The target is a Brassica protein annotated as containing a reverse transcriptase zinc-binding domain, and the sequence used here may be just one domain of it. The site is mostly helical, with adjoining loops and the C-terminus, and mixes hydrophobic side chains with polar and basic ones.

Target sequence: MAESRNHLFFECPYSWNVWTEIAAKCNLSPNQSWDQILLDLQALRCCRPQKLLSILACQCVIYLLWTERNNRLHRQIFRPPDSVTSSVSGTIRSKIAALRDQPRLSSSMFAIWLA

The binder is an antibody Fv, numbered sequentially along each chain rather than by an antibody convention.

Starting design: VH: QVQLKESGPGLVAPSQSLSITCTVSGFSLTSYNVHWVRQPPGKGLEWLGVILLDGDTFYNSALMSRVSISKDNSKSQVFLKMKSLQTDDTAMYYCARLGRLYYRDFLMFDYWGQGTSVTVSS VL: QAVVTQESALTTSPGETVTLTCRSSTGAITDEDLVNWVQEKPDHLFTGLIGGTSNRIPGVPARFSGSLIGDKAALTITGAQTEDEAIYFCALAIDDDLVFGGGTKLTVL

All structures here are predicted, and each effect reflects a computed assessment of the interface, not a measurement. Each variant is compared with the parent sequence, the best design up to that point.

## Variant 1: heavy-chain 52

Heavy-chain Leu52, which rests against target Leu114 from CDR-H2, is mutated to Lys. The change is computed to be strongly unfavorable. No reliable pose emerges, so we can only infer that a charge is poorly tolerated beside this hydrophobic target residue.

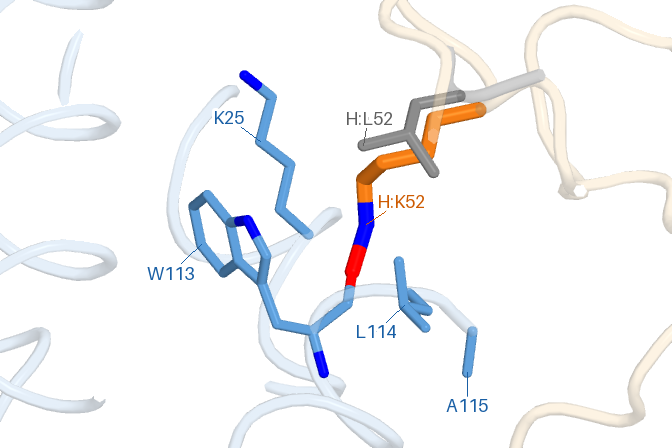
Heavy-chain Leu52 (gray) to Lys (orange), with target Lys25, Trp113, Leu114 and Ala115 in blue. In every panel, a dashed line is a polar contact in that particular model; only those that persist from model to model count as bonds in the text.

## Variant 2: heavy-chain 100

In CDR-H3, heavy-chain Arg100 only grazes target Ala24 and Asn27. Its mutation to Ile is computed to be unfavorable. Ile still brushes target Asn27, and such marginal contacts do not explain the result.

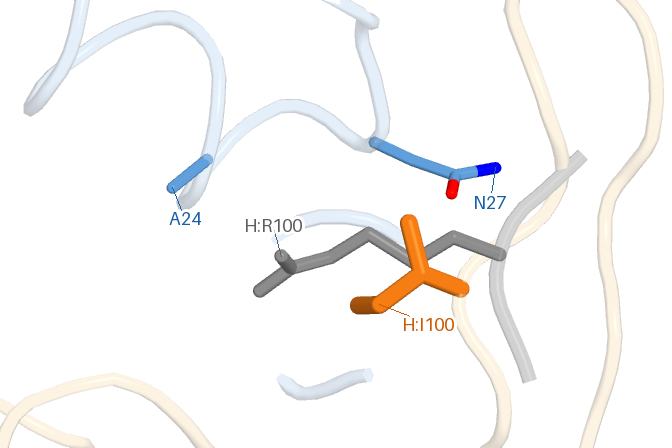
Heavy-chain Arg100 to Ile, with target Ala24 and Asn27.

## Variant 3: heavy-chain 110, light-chain 32

Heavy-chain Asp110 to Tyr is paired with light-chain Glu32 to Asp. Asp110 has no lasting target contact, while Glu32 forms a salt bridge with target Arg48, touches Leu105 and hydrogen-bonds through its backbone to Ser108. The pair is computed to be favorable and enters the parent sequence.

Asp32 keeps those interactions and adds contact with target Arg104, although light-chain Asp96 loses its hydrogen bonding to target Ser107. Tyr110 makes no lasting contact either. The shorter acid may fit this basic patch better, but neither mutation is tested alone.

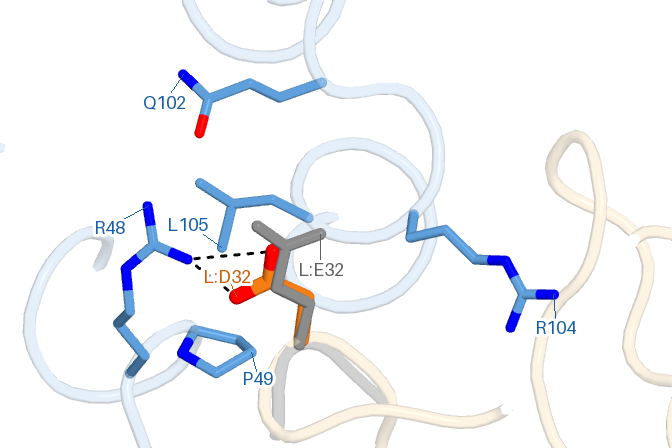
Light-chain Glu32 to Asp, with target Arg48, Arg104 and Leu105.

## Variant 4: heavy-chain 33 and 102

The heavy-chain mutations are Asn33 to Phe and Tyr102 to Asn. Asn33 hydrogen-bonds to the backbone of target Leu114 and Ala115, and Tyr102 lies along target Leu28, Ser29 and Pro30. Together they are computed to be strongly unfavorable.

The complex cannot be modelled with confidence. A Phe side chain cannot reproduce the hydrogen bonds of Asn, a plausible cause that the pairing leaves unproven.

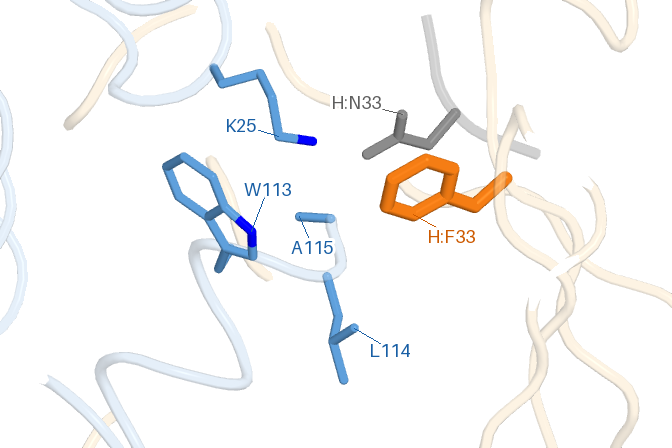
Heavy-chain Asn33 to Phe, with target Lys25, Trp113, Leu114 and Ala115.

## Variant 5: heavy-chain 103, light-chain 33

Heavy-chain Tyr103 to Trp accompanies light-chain Asp33 to Tyr. Tyr103 shares a backbone hydrogen bond with target Asn27 and touches Leu28, Ser29 and Asp40; Asp33 forms a salt bridge with target Arg104. This variant is computed to be unfavorable.

Trp reaches further, to target Trp19, Ile37, Leu41 and Cys58, but loses the backbone bond. Tyr33 replaces its salt bridge with a hydrogen bond. The added hydrophobic contact apparently fails to repay the polar losses.

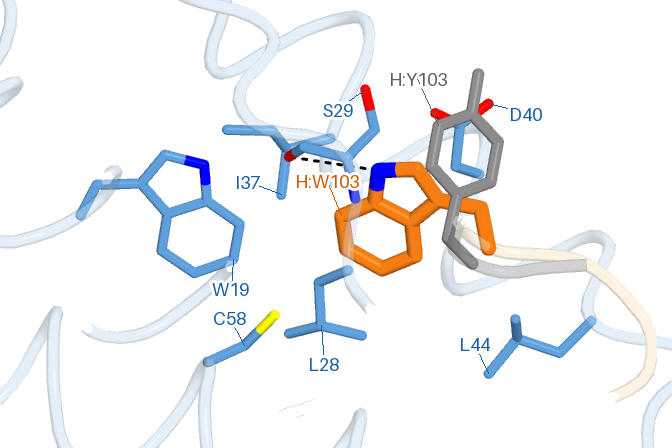
Heavy-chain Tyr103 to Trp, with target Trp19, Leu28, Ile37, Asp40 and Cys58.

## Variant 6: heavy-chain 105

Heavy-chain Asp105, whose backbone hydrogen-bonds to target Asn27, is mutated to Gly. The effect is computed to be neutral, and the parent sequence stays. Gly only skims target Asn27 and Gln50, and heavy-chain Phe106 leaves target Ile112 and Ala115. The Asp side chain seems dispensable.

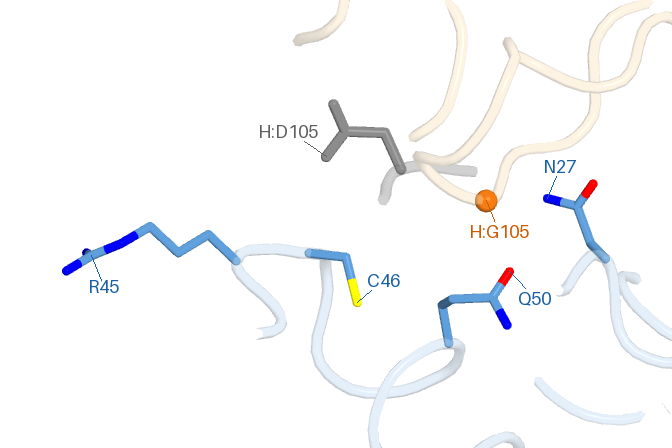
Heavy-chain Asp105 to Gly, with target Asn27, Arg45, Cys46 and Gln50.

## Variant 7: heavy-chain 53, light-chain 93

Heavy-chain Leu53, which touches target Ala24, changes to Phe, and light-chain Ala93, which touches target Ser107, changes to Ile. The combination is computed to be strongly unfavorable and yields no trustworthy pose. Both side chains grow, so crowding at either position is possible.

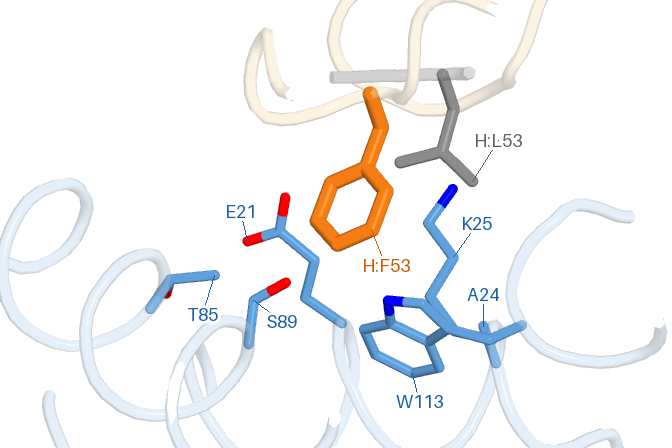
Heavy-chain Leu53 to Phe, with target Glu21, Ala24, Lys25 and Trp113.

## Variant 8: light-chain 93

Light-chain Ala93, next to target Ser107, is now mutated alone, to Lys. This is computed to be unfavorable.

Lys extends to target Ala111 and Leu114, while heavy-chain His35 and Trp47 lose their packing against that leucine. A long side chain here seems to disturb the pocket around target Leu114, which would fit crowding by Ile in the previous variant.

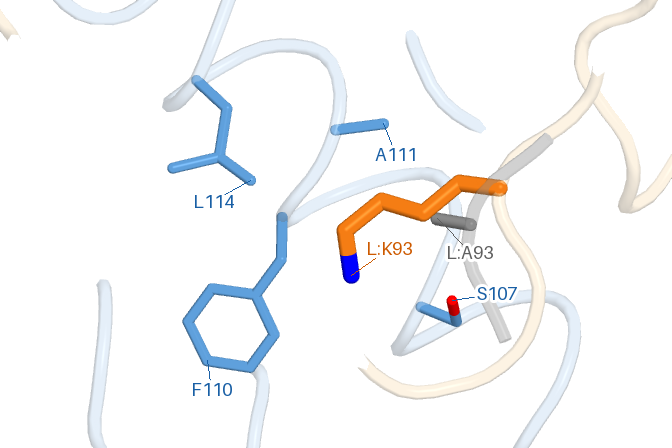
Light-chain Ala93 to Lys, with target Ser107, Phe110, Ala111 and Leu114.

## Variant 9: heavy-chain 58 and 98

The heavy-chain mutations are Phe58 to Tyr and Leu98 to Lys. Phe58 contacts target Arg93, Phe110 and Leu114, and Leu98 contacts target Ala115. The variant is computed to be favorable, so both are carried forward.

Tyr58 stays against target Leu114 and hydrogen-bonds to Arg93; Lys98 stays against target Ala115 and hydrogen-bonds to Asn27. Heavy-chain Met108 also reaches target Ala115. Each mutation adds a polar group while retaining nonpolar contact, so either could supply the gain.

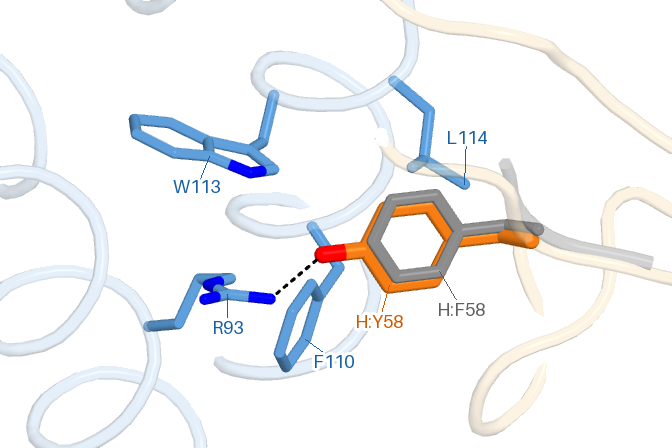
Heavy-chain Phe58 to Tyr, with target Arg93, Phe110, Trp113 and Leu114.

## Variant 10: heavy-chain 102, light-chain 31

Heavy-chain Tyr102 to Gly removes the ring lying along target Leu28 to Pro30, and light-chain Asp31 to Glu lengthens a residue that grazes target Pro49. Computed to be neutral, the pair is not kept.

The Gly102 backbone hydrogen-bonds to target Asn27, and Glu31 has no persistent contact. Heavy-chain Phe106 shifts to target Cys47 and Gln50, and the light-chain Ala93 backbone bonds to target Arg104. These adjustments may offset the missing ring.

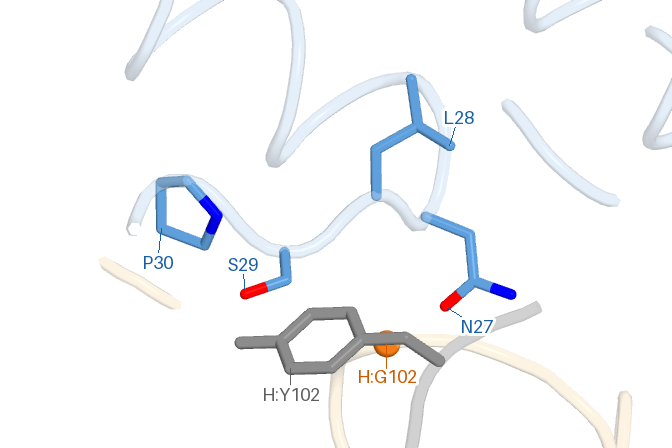
Heavy-chain Tyr102 to Gly, with target Asn27, Leu28, Ser29 and Pro30.

## Variant 11: light-chain 96

Light-chain Asp96, in faint contact with target Phe110, is mutated to Glu. The computed outcome is essentially unchanged, and Asp stays. Glu lies more fully against the ring, but an acid probably gains little from an aromatic neighbor.

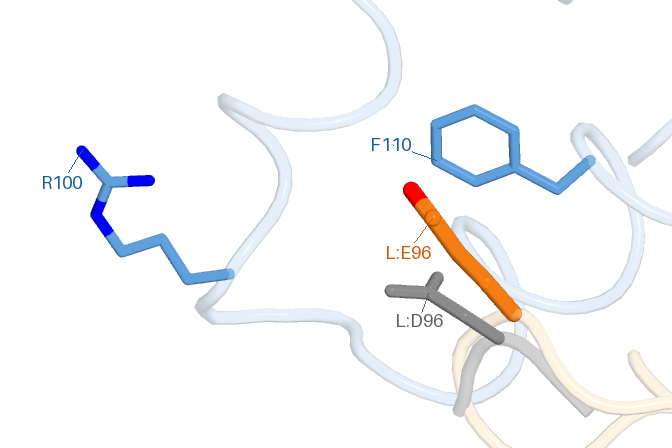
Light-chain Asp96 to Glu, with target Arg100 and Phe110.

## Variant 12: light-chain 26

Light-chain Thr26 hydrogen-bonds to target Arg104. Mutating it to Arg is computed to be neutral, leaving the parent sequence as it is. The new side chain lies against target Arg104 and hydrogen-bonds to Ser107, and repulsion between the arginines may cancel any benefit.

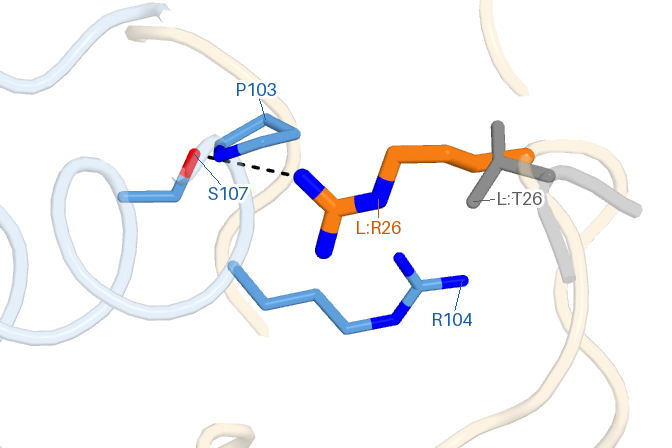
Light-chain Thr26 to Arg, with target Pro103, Arg104 and Ser107.

## Variant 13: heavy-chain 54 and 103

Heavy-chain Asp54 to Tyr comes with heavy-chain Tyr103 to Asn. Asp54 forms a salt bridge with target Lys25 but sits near the like-charged Glu21; Tyr103 bonds through its backbone to target Asn27 and touches Leu28 and Leu44. The net effect is computed to be neutral, and neither is retained.

Tyr54 rests on target Glu21 and Lys25, while heavy-chain Asp56 takes over the salt bridge. Asn103 keeps backbone bonding to target Asn27, and heavy-chain Tyr58 engages target Trp113. Gains and losses appear to balance.

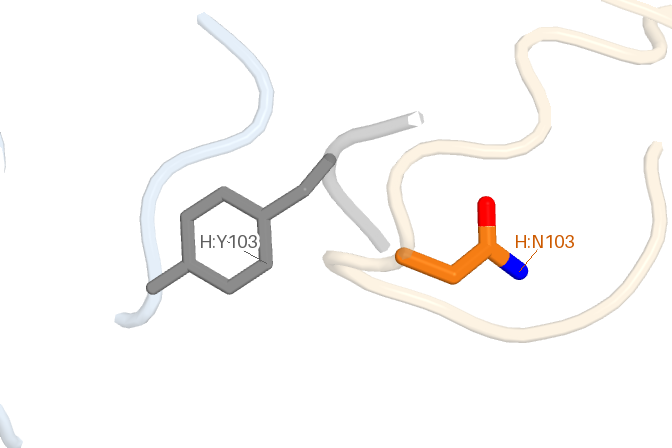
Heavy-chain Tyr103 to Asn, with the old binder laid onto the new pose and no target residue near enough to draw.

## Variant 14: heavy-chain 98, light-chain 32

Heavy-chain Lys98 to Gln is combined with light-chain Asp32 to Leu. Lys98 hydrogen-bonds to target Asn27 and touches Ala115; Asp32 pairs with target Arg48 and contacts Arg104, Leu105 and Ser108. The result is computed to be unfavorable.

Gln98 retains only target Ala115. Leu32 still touches target Arg48 and bonds through its backbone to Ser108, but cannot form a salt bridge. The polar loss at either position could be responsible.

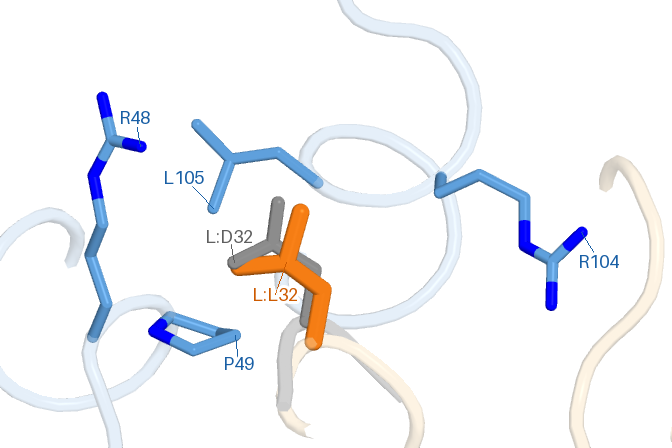
Light-chain Asp32 to Leu, with target Arg48, Pro49, Arg104 and Leu105.

## Variant 15: heavy-chain 103

Heavy-chain Tyr103, with its backbone bonded to target Asn27 and further contacts at Leu28 and Leu44, is mutated to Ser. This is computed to be favorable, and the variant becomes the parent sequence.

Ser keeps only backbone bonding to target Asn27. Elsewhere, heavy-chain Asp56 gains a salt bridge with target Lys25 and heavy-chain Tyr58 a hydrogen bond to target Trp113, while light-chain Leu34 leaves target Cys47 and Pro49. A small residue may let the binder settle differently. However, the same gains appear in variants 13 and 14, so they cannot fully explain the improvement.

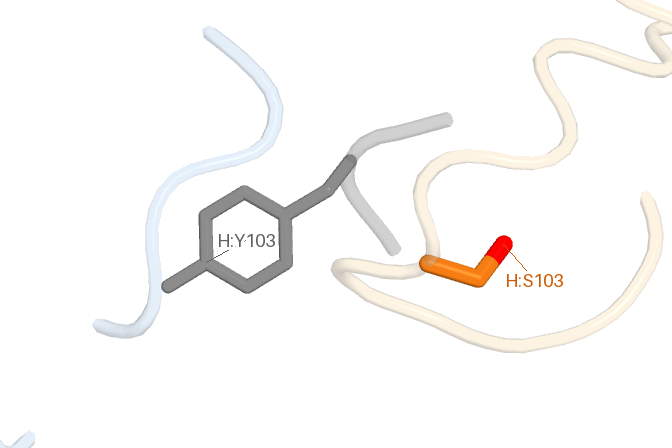
Heavy-chain Tyr103 to Ser, with the old binder laid onto the new pose and no target residue near enough to draw.

## Variant 16: heavy-chain 52 and 102

The heavy-chain mutations are Leu52 to Trp and Tyr102 to Asp. Leu52 touches target Leu114, while Tyr102 covers target Asn27 to Pro30. Jointly they are computed to be unfavorable.

Trp52 spreads over target Lys25, Trp113 and Leu114, but heavy-chain Val50 loses target Leu114 and heavy-chain Asp56 loses its salt bridge. Asp102 retains only a backbone bond to target Asn27 and contact with Ser29. The cost may come from Trp displacing its neighbors, from reduced loop coverage, or both.

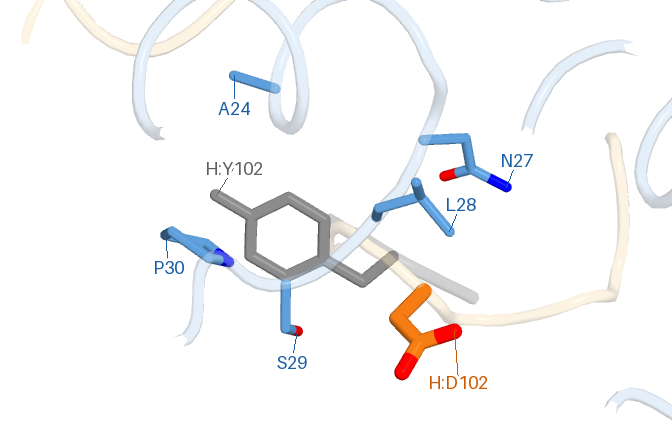
Heavy-chain Tyr102 to Asp, with target Asn27, Leu28, Ser29 and Pro30.

## Variant 17: heavy-chain 102 and 106

Heavy-chain Tyr102 and Phe106 are both mutated to Ser. The first covers target Asn27 to Pro30, and the second contacts target Cys47, Gln50 and Ile112. The double mutation is computed to be unfavorable.

Ser102 keeps only its backbone bond to target Asn27, and Ser106 scarcely reaches the target. Since variant 10 tolerates losing the Tyr102 ring, Phe106 may matter more, though no variant isolates it.

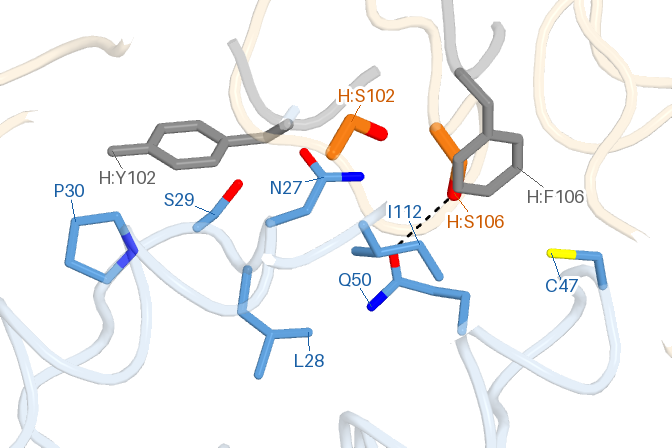
Heavy-chain Tyr102 to Ser and Phe106 to Ser, with target Asn27 to Pro30, Cys47, Gln50 and Ile112.

## What the predictions favor

The best design is variant 15, computed to be far more favorable than the start. It carries heavy-chain Phe58 to Tyr, Leu98 to Lys, Tyr103 to Ser and Asp110 to Tyr, plus light-chain Glu32 to Asp.

Final design: VH: QVQLKESGPGLVAPSQSLSITCTVSGFSLTSYNVHWVRQPPGKGLEWLGVILLDGDTYYNSALMSRVSISKDNSKSQVFLKMKSLQTDDTAMYYCARKGRLYSRDFLMFYYWGQGTSVTVSS VL: QAVVTQESALTTSPGETVTLTCRSSTGAITDDDLVNWVQEKPDHLFTGLIGGTSNRIPGVPARFSGSLIGDKAALTITGAQTEDEAIYFCALAIDDDLVFGGGTKLTVL

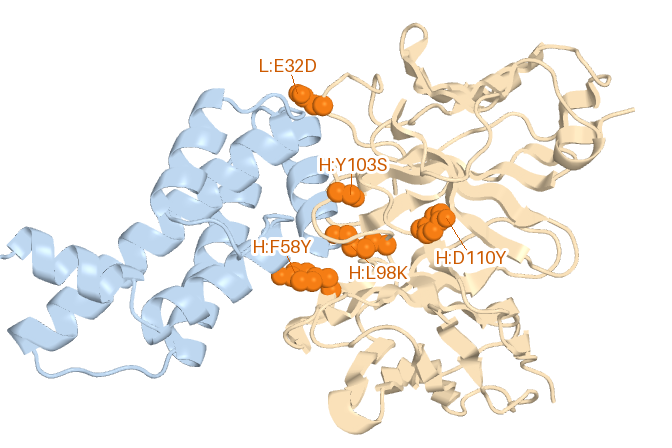
The final complex, with the target pale blue, the binder pale orange and side chains that differ from the start as orange spheres.

The predictions favor a close-fitting pocket for the target's C-terminal Leu114 and Ala115. Heavy-chain Trp47, Val50, Leu52 and Tyr58 supply hydrophobic walls, while heavy-chain Asn33 and His35 hydrogen-bond to the target backbone. Side chains combining nonpolar contact with a polar tip, heavy-chain Tyr58 and Lys98, are favored as a pair.

Around this pocket, the favored design meets basic residues with acids: light-chain Asp32 and Asp33 face target Arg48 and Arg104, and heavy-chain Asp54 and Asp56 face target Lys25. CDR-H3 holds target Asn27 through backbone hydrogen bonds, with a small Ser at heavy-chain 103 and the aromatic heavy-chain Phe106 against target Ile112.

The predictions argue against Lys at heavy-chain 52 or light-chain 93. Less directly, paired mutations warn against extra bulk at those positions, replacing heavy-chain Asn33, giving up the light-chain salt bridges, or removing the rings at heavy-chain 102 and 106 together. A larger side chain that touches more of the target is not favored here when existing interactions are lost along the way.